# Mutating a nanobody against a filamentous hemagglutinin domain protein

The target is a filamentous hemagglutinin N-terminal domain-containing protein from Arcobacteraceae.

Target sequence: MFFNHEYKNQFRILKGGLVSLVVASNLYGAPTGGTVVSGTATINQNGNTTNINQSSNKAIINWQDFSIKSNETVNFNQPNANSITLNRVIGNEKSIIDGALNANGQVWLVNSNGVLFGKNAKVNTAGI

Starting nanobody, numbered sequentially like the target: QVQLVESGGGLVQAGDSLRLSCAASGRTFSTNAMGWFRQALGKEREFVAVILVPFDETYYTDSVKGRFTISRDNAKNTVYLQMNSLKPEDTAVYYCARIRRRPFVFNISSEDFVYWGQGTQVTVSS

Predicted starting complex, target first:
């Protein structure tokens, strides 16, 4: 007797509309689980907008997940154009950038699972 | 405008150490990512190590972890590769490289490195 595909059981679980609730992870904002591990910054989410307000010239933020849906915006507000934010994704998901990422300095994103840009991506950084 | 000059290659025995240097001219060394790649005869160029200079964050290919260390000296605009416990498999031309300046830097891969040095030969005999 061999193992049946788990695939069929997952379809039954998904029929209850729970897929809609899982997809509602968009309600937590695009980037999730952010922790400032170096430098000084605050992370505030309001609706579909995530604001990272950095007061140090350099900061490192670890994230569980970092993606931006097409209707979402992530703003990096940094002290000046020479400022840098390093974003490290420590979770297991790709970063899908399909919305707006704005910054007045440099923004670095490192994800060992990959980074993909969608057709709706808008990346506006003024970093030197 | 960016020029990269490698030095420190040579012929050594297995188990020996070497330190490669990469002097970078011009520009904004302190706001960059710099790395080392190597190419063995008949093989494709492969990633070895990278340093995110502003943060001293380093990443290595698995085959060199624990043996190689990438570092930098901002006063000299120089990146180093300290290679310990060298193996014949480490024989290659070693290239220093630097990424293209971009408004957004993500997942640094070989395609992001657009400025290359001339290379320095490292030969490890058994």
């Amino acid at each position: 007797m061999f193992f049946n595909h788990e695939y069929k059981n997952q379809f039954r679980i998904l029929k209850g509309g729970l897929v809609s609730l899982v997809v509602a992870s968009n309600l937590y904002g695009a980037p999730t689980g952010g922790t400032v591990v170096s430098g000084t910054a605050t992370i505030n989410q309001n609706g579909n907008t995530t604001n990272i307000n950095q007061s140090s010239n350099k900061a490192i933020i670890n994230w569980q997940d970092f993606s931006i849906k097409s209707n979402e915006t992530v703003n990096f507000n940094q002290p000046n154009a020479n400022s840098i934010t390093l974003n490290r994704v420590i979770g297991n998901e790709k970063s899908i950038i399909d919305g707006a990422l704005n910054a007045n300095g440099q923004v670095w994103l490192v994800n060992s699972n990959g980074v993909l840009f969608g057709k709706n991506a808008k990346v506006n950084t003024a970093g030197i | 405008q960016v020029q990269l000059v490698e030095s420190g290659g040579g012929l050594v025995q297995a188990g020996d150490s070497l330190r490669l240097s990469c002097a970078a001219s011009g520009r904004t060394f302190s706001t960059n990512a710099m790395g080392w790649f190597r190419q063995a005869l008949g093989k494709e160029r492969e990633f070895v190590a990278v340093i995110l200079v502003p943060f001293d964050e380093t990443y290595y290919t698995d085959s060199v972890k624990g043996r190689f260390t990438i570092s930098r000296d901002n006063a000299k605009n120089t990146v180093y590769l300290q290679m310990n416990s060298l193996k014949p498999e480490d024989t290659a031309v070693y290239y220093c490289a630097r990424i293209r300046r971009r408004p957004f830097v993500f997942n640094i891969s070989s395609e992001d490195f657009v400025y290359w040095g001339q290379g320095t030969q490292v030969t490890v005999s058994s």

All structures and effects on binding are computed, not measured.

## I108L

Is I108L predicted to let the binder engage the target more strongly?

Result: Yes, more strongly. In CDR3, I108 grazes target W108, whereas leucine has no stable contact and the pose shifts. The contacts do not explain the gain. This mutant becomes the template, the best design so far, on which further mutations are made.

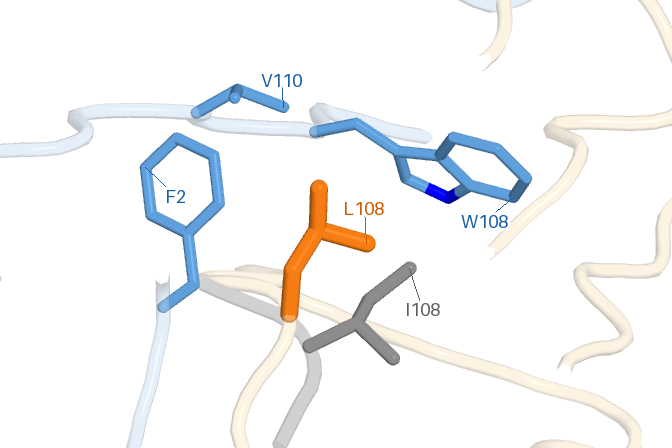
I108L with target F2, W108 and V110, showing the old side chain in gray, the new in orange and target residues in blue. Dashes in these pictures mark polar contacts in a single prediction; the text counts only contacts that most of the models share.

## F55V

Is the F55V mutant a poorer predicted binder than the template?

Result: Yes, far poorer. In CDR2, F55 lies against target K58, I60, I84 and L86, while the mutant cannot be placed reliably. Valine is probably too small to cover this largely hydrophobic patch. F55 stays.

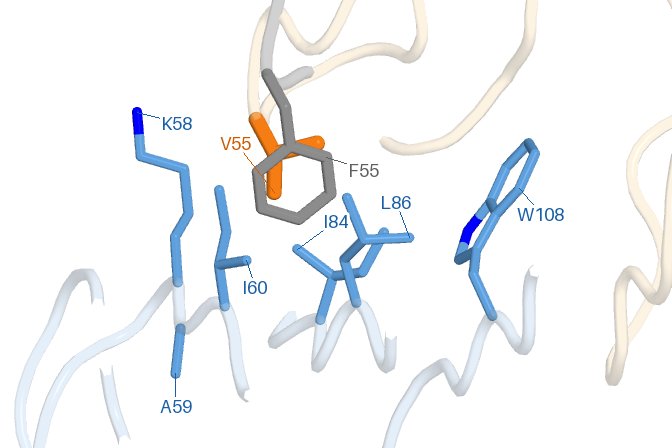
F55V with target K58, I60, I84 and L86.

## I99T/F104R/L108I/S110E

Good or bad for predicted binding: I99T/F104R/L108I/S110E?

Result: Very bad, so the template stands. Within CDR3, I99T loses packing against target W108, and F104R trades packing against target V123 and T125 for glancing contacts. Binder I108 only brushes target F2, and position 110 stays out of contact. Lost hydrophobic packing may be responsible, but no mutation is isolated.

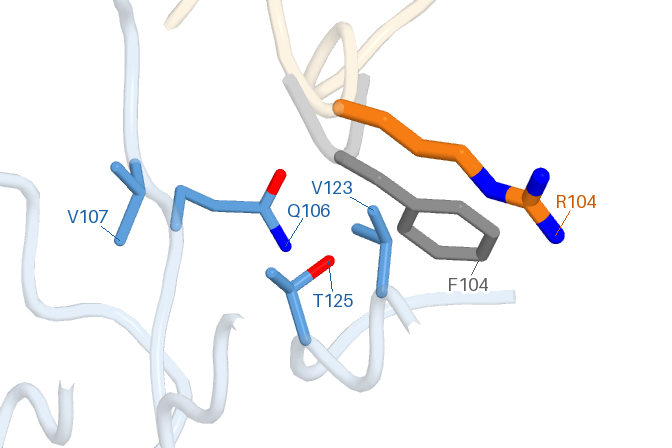
F104R with target Q106, V107, V123 and T125.

## L52F/P54R/Y59F/F106P

Does L52F/P54R/Y59F/F106P favor or disfavor modelled binding?

Result: It strongly disfavors binding in the model and is dropped. In the template, L52 and P54 rest against target W108, while Y59 and F106 make only light contacts. The mutant has no dependable pose. Larger CDR2 residues might crowd the interface, or proline might distort CDR3.

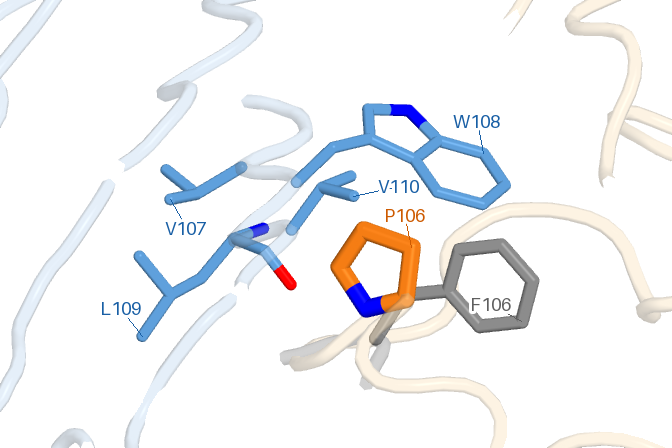
F106P with target V107, W108, L109 and V110.

## P54M/F55M/R102L/N107M

Does P54M/F55M/R102L/N107M reduce predicted affinity?

Result: Yes, it seems to fall sharply, and the template is unchanged. Binder M54 keeps the backbone hydrogen bond to target K58 but packs against target I84 instead of W108. Binder M55 retains the ring's partners, L102 skims target Q106, and M107 reaches target F3. Flexible methionines may fit less snugly than proline and phenylalanine, though the cause is unresolved.

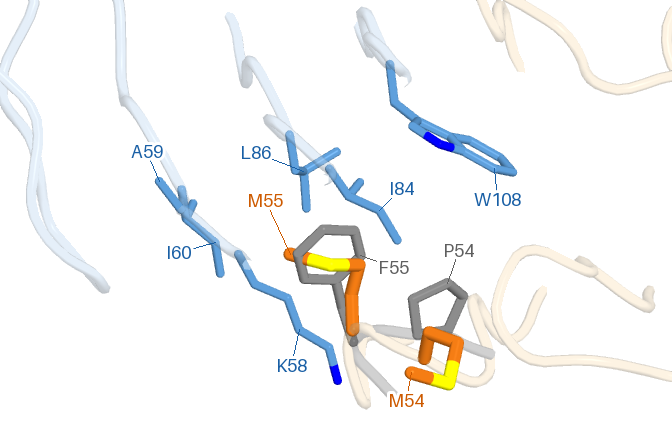
F55M and P54M with target K58, I60, I84, L86 and W108.

## L108G

Is L108G expected to let the binder engage the target more strongly?

Result: No, less strongly, so L108 stays. Neither residue makes a lasting target contact, but the pose moves: binder P54 loses its hydrogen bond to target K58, while binder F104 leaves target T125 and gains backbone bonds to target V107 and L109. Glycine may loosen CDR3.

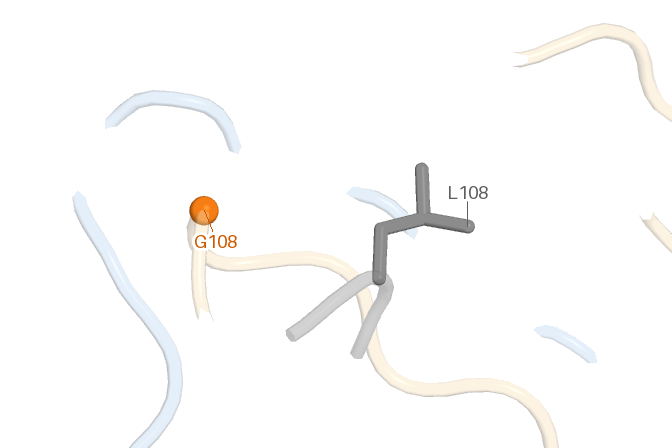
L108G, with the old binder laid onto the new pose and no target residue near enough to draw.

## L52K/P54R/F104Y/V105A

Is the L52K/P54R/F104Y/V105A mutant a poorer predicted binder than the template?

Result: Yes, much poorer, and it is discarded. In the template, L52 and P54 cover target W108, F104 meets target V123 and T125, and V105 grazes target V107 and L109. No reliable pose emerges for the mutant. Positive charges on the hydrophobic face of CDR2 are one plausible cause.

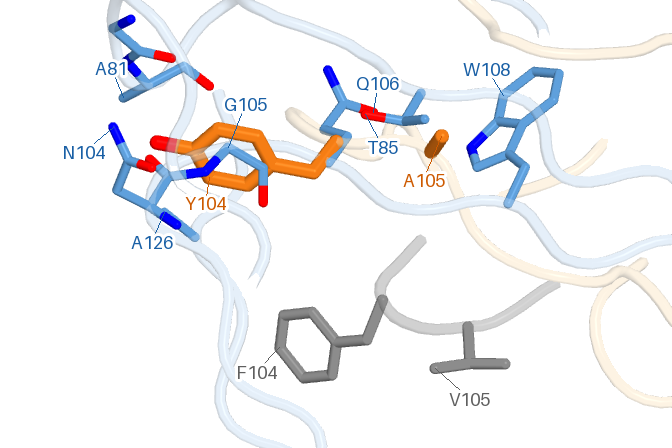
F104Y and V105A laid onto the earlier design's pose, with target G105, Q106, W108 and A126.

## Y59I/R102W/P103Q/E111T

Good or bad for computed binding: Y59I/R102W/P103Q/E111T?

Result: Bad, so none is kept. Binder W102 gains packing against target G127, while the other mutated positions make faint contacts at most, before and after. The pose shifts and binder P54 loses its hydrogen bond to target K58, which may contribute to the decline.

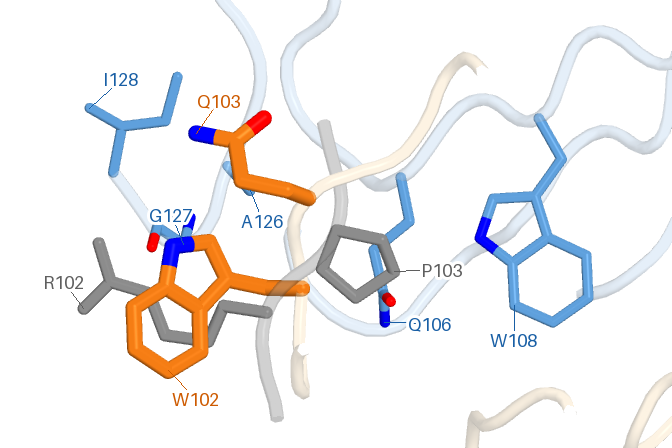
R102W and P103Q with target Q106, W108 and G127.

## V105I

Does V105I favor or disfavor predicted binding?

Result: It favors predicted binding and joins the template. In CDR3, V105 only brushes target V107 and L109. Isoleucine forms backbone hydrogen bonds with both and lies against target W108. Its extra carbon probably helps seat the loop along this target strand, while it retains valine's preference for an extended backbone.

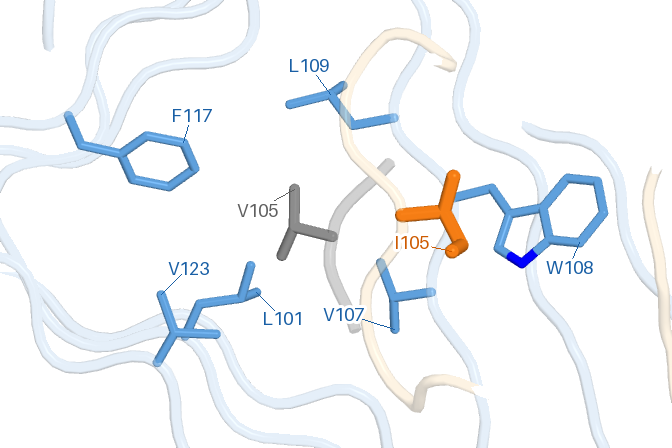
V105I with target V107, W108, L109 and F117.

## N32P/R102N/F104R/N107T

Does N32P/R102N/F104R/N107T reduce computed affinity?

Result: No, it seems to increase, and this mutant becomes the template. In CDR1, P32 packs against target W108, which asparagine only grazes. Binder N102 turns a light contact with target Q106 into a hydrogen bond.

Binder R104 gives up broad packing around target L101 and V123 but makes backbone hydrogen bonds with target V107 and T125. Binder T107 loses the bonds to target L109 and N111 and rests on target V115 and F117. Binder I105 also moves from target W108 to F117. CDR3 appears to settle differently, and no single mutation can take the credit.

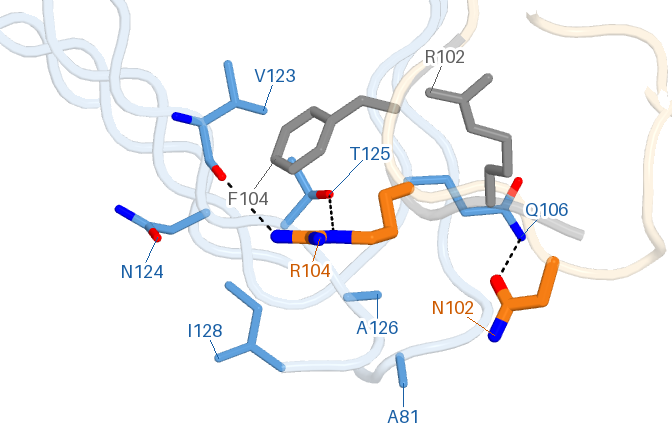
F104R and R102N with target Q106, V123, T125 and A126.

## T31S/P32D/I105L/V114P

Will T31S/P32D/I105L/V114P let the binder engage the target more strongly in the model?

Result: No, about as strongly, so the template stands. Binder S31 gains a hydrogen bond to target Q106, and L105 adds target L101 and V107 to its partners. However, P32D reduces contact with target W108, and binder R104 loses its backbone bond to target V107. Binder position 114 remains out of contact. Gains and losses may cancel.

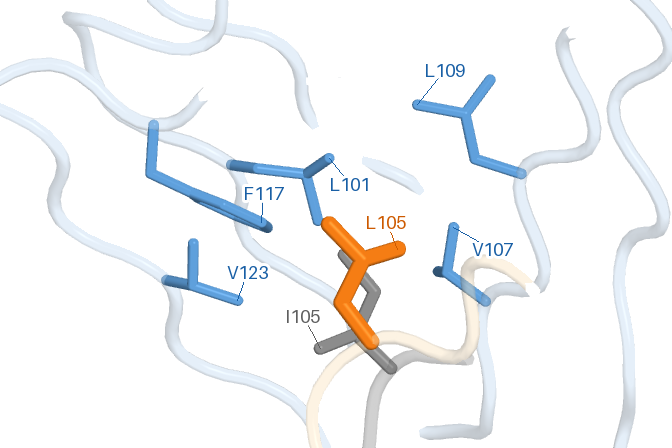
I105L with target L101, V107, L109 and F117.

## I99T

Is the I99T mutant a poorer predicted binder than the template?

Result: Yes, poorer, so I99 stays. Threonine loses isoleucine's light contact with target W108. Binder P54 also loses its packing there and its hydrogen bond to target K58. The larger, nonpolar isoleucine may help hold neighboring loops around the tryptophan.

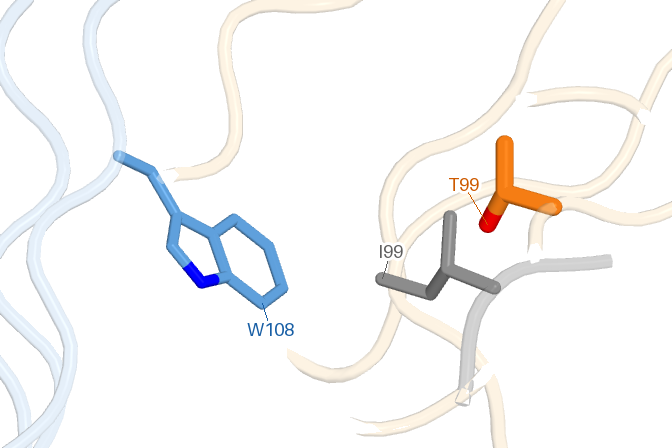
I99T with target W108.

## T31S/S109A/D112S/V114A

Good or bad for predicted binding: T31S/S109A/D112S/V114A?

Result: Good, and all four enter the template. None of these CDR1 and CDR3 positions holds a target contact before or after, although binder I99 now packs against target W108. An indirect effect on loop shape is possible, but the contacts do not show which mutation matters.

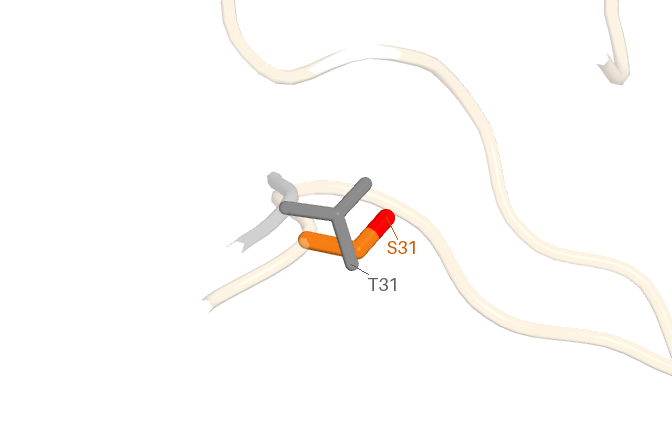
T31S, with no target residue near enough to draw.

## I99L

Does I99L favor or disfavor modelled binding?

Result: It disfavors modelled binding and is not kept. Binder I99 sits against target W108, whereas leucine only skims it, and binder R104 loses its backbone hydrogen bond to target T125. Since the two side chains are isomers, shape seems to matter as well as hydrophobicity.

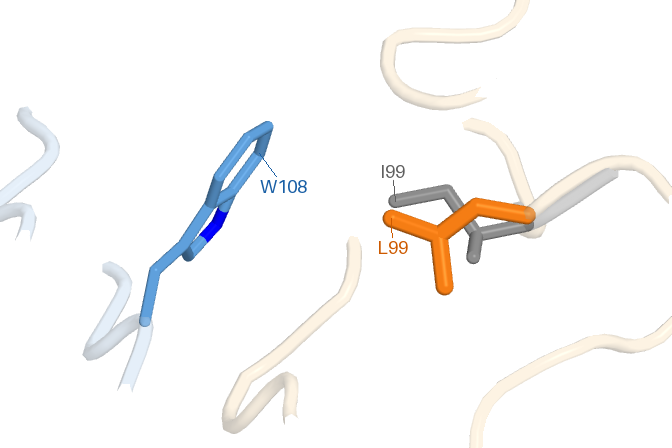
I99L with target W108.

## F29S

Does F29S reduce predicted affinity?

Result: No, it seems steady. Neither side chain at this CDR1 position makes a persistent target contact, which probably explains the tolerance. The template keeps F29.

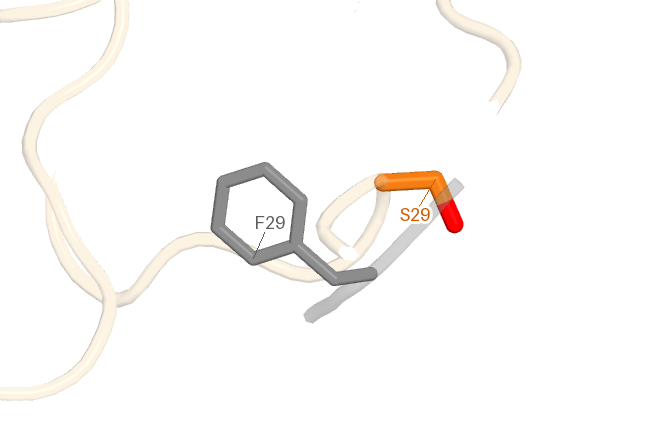
F29S, with no target residue near enough to draw.

## T31S/N32P/R102N/F104R/V105I/N107T/I108L/S109A/D112S/V114A

The best design carries these mutations. It is predicted to bind far better than the starting nanobody, with a confidently modelled interface.

Final sequence: QVQLVESGGGLVQAGDSLRLSCAASGRTFSSPAMGWFRQALGKEREFVAVILVPFDETYYTDSVKGRFTISRDNAKNTVYLQMNSLKPEDTAVYYCARIRRNPRIFTLASESFAYWGQGTQVTVSS

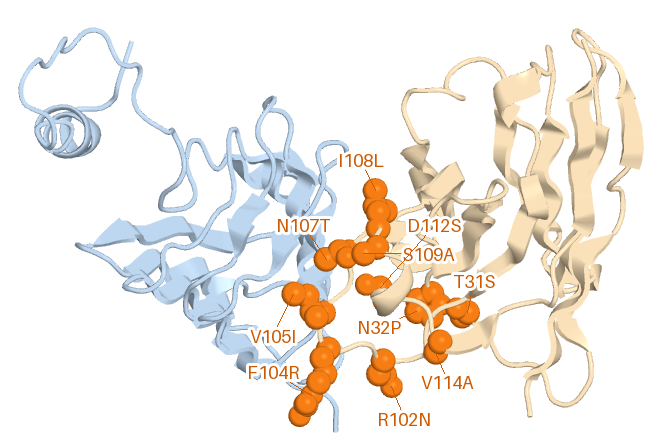
The final complex, with the target pale blue, the binder pale orange and side chains that differ from the start as orange spheres.

## What this target wants

The predictions favor nonpolar side chains around target W108, supplied by binder P32, L52, P54, F55, I99, P103 and F106. Binder position 55 prefers phenylalanine to valine over target I60, I84 and L86, and position 99 prefers isoleucine to threonine or leucine.

They also favor a CDR3 that pairs with the target strand, through backbone bonds from binder R104 to target V107 and from binder F106 to target V107 and L109. Alongside, the branched binder residues I105 and T107 meet target F117, and L108 meets target V110. Polar links join binder P54's backbone to target K58, binder E57 to target R88, and binder N102 to target Q106.

The predictions argue against shrinking binder F55 or placing glycine at 108. Every combination that replaces binder L52 or P54 fares far worse, although neither is tested alone, so the favored course is to preserve that hydrophobic CDR2 face.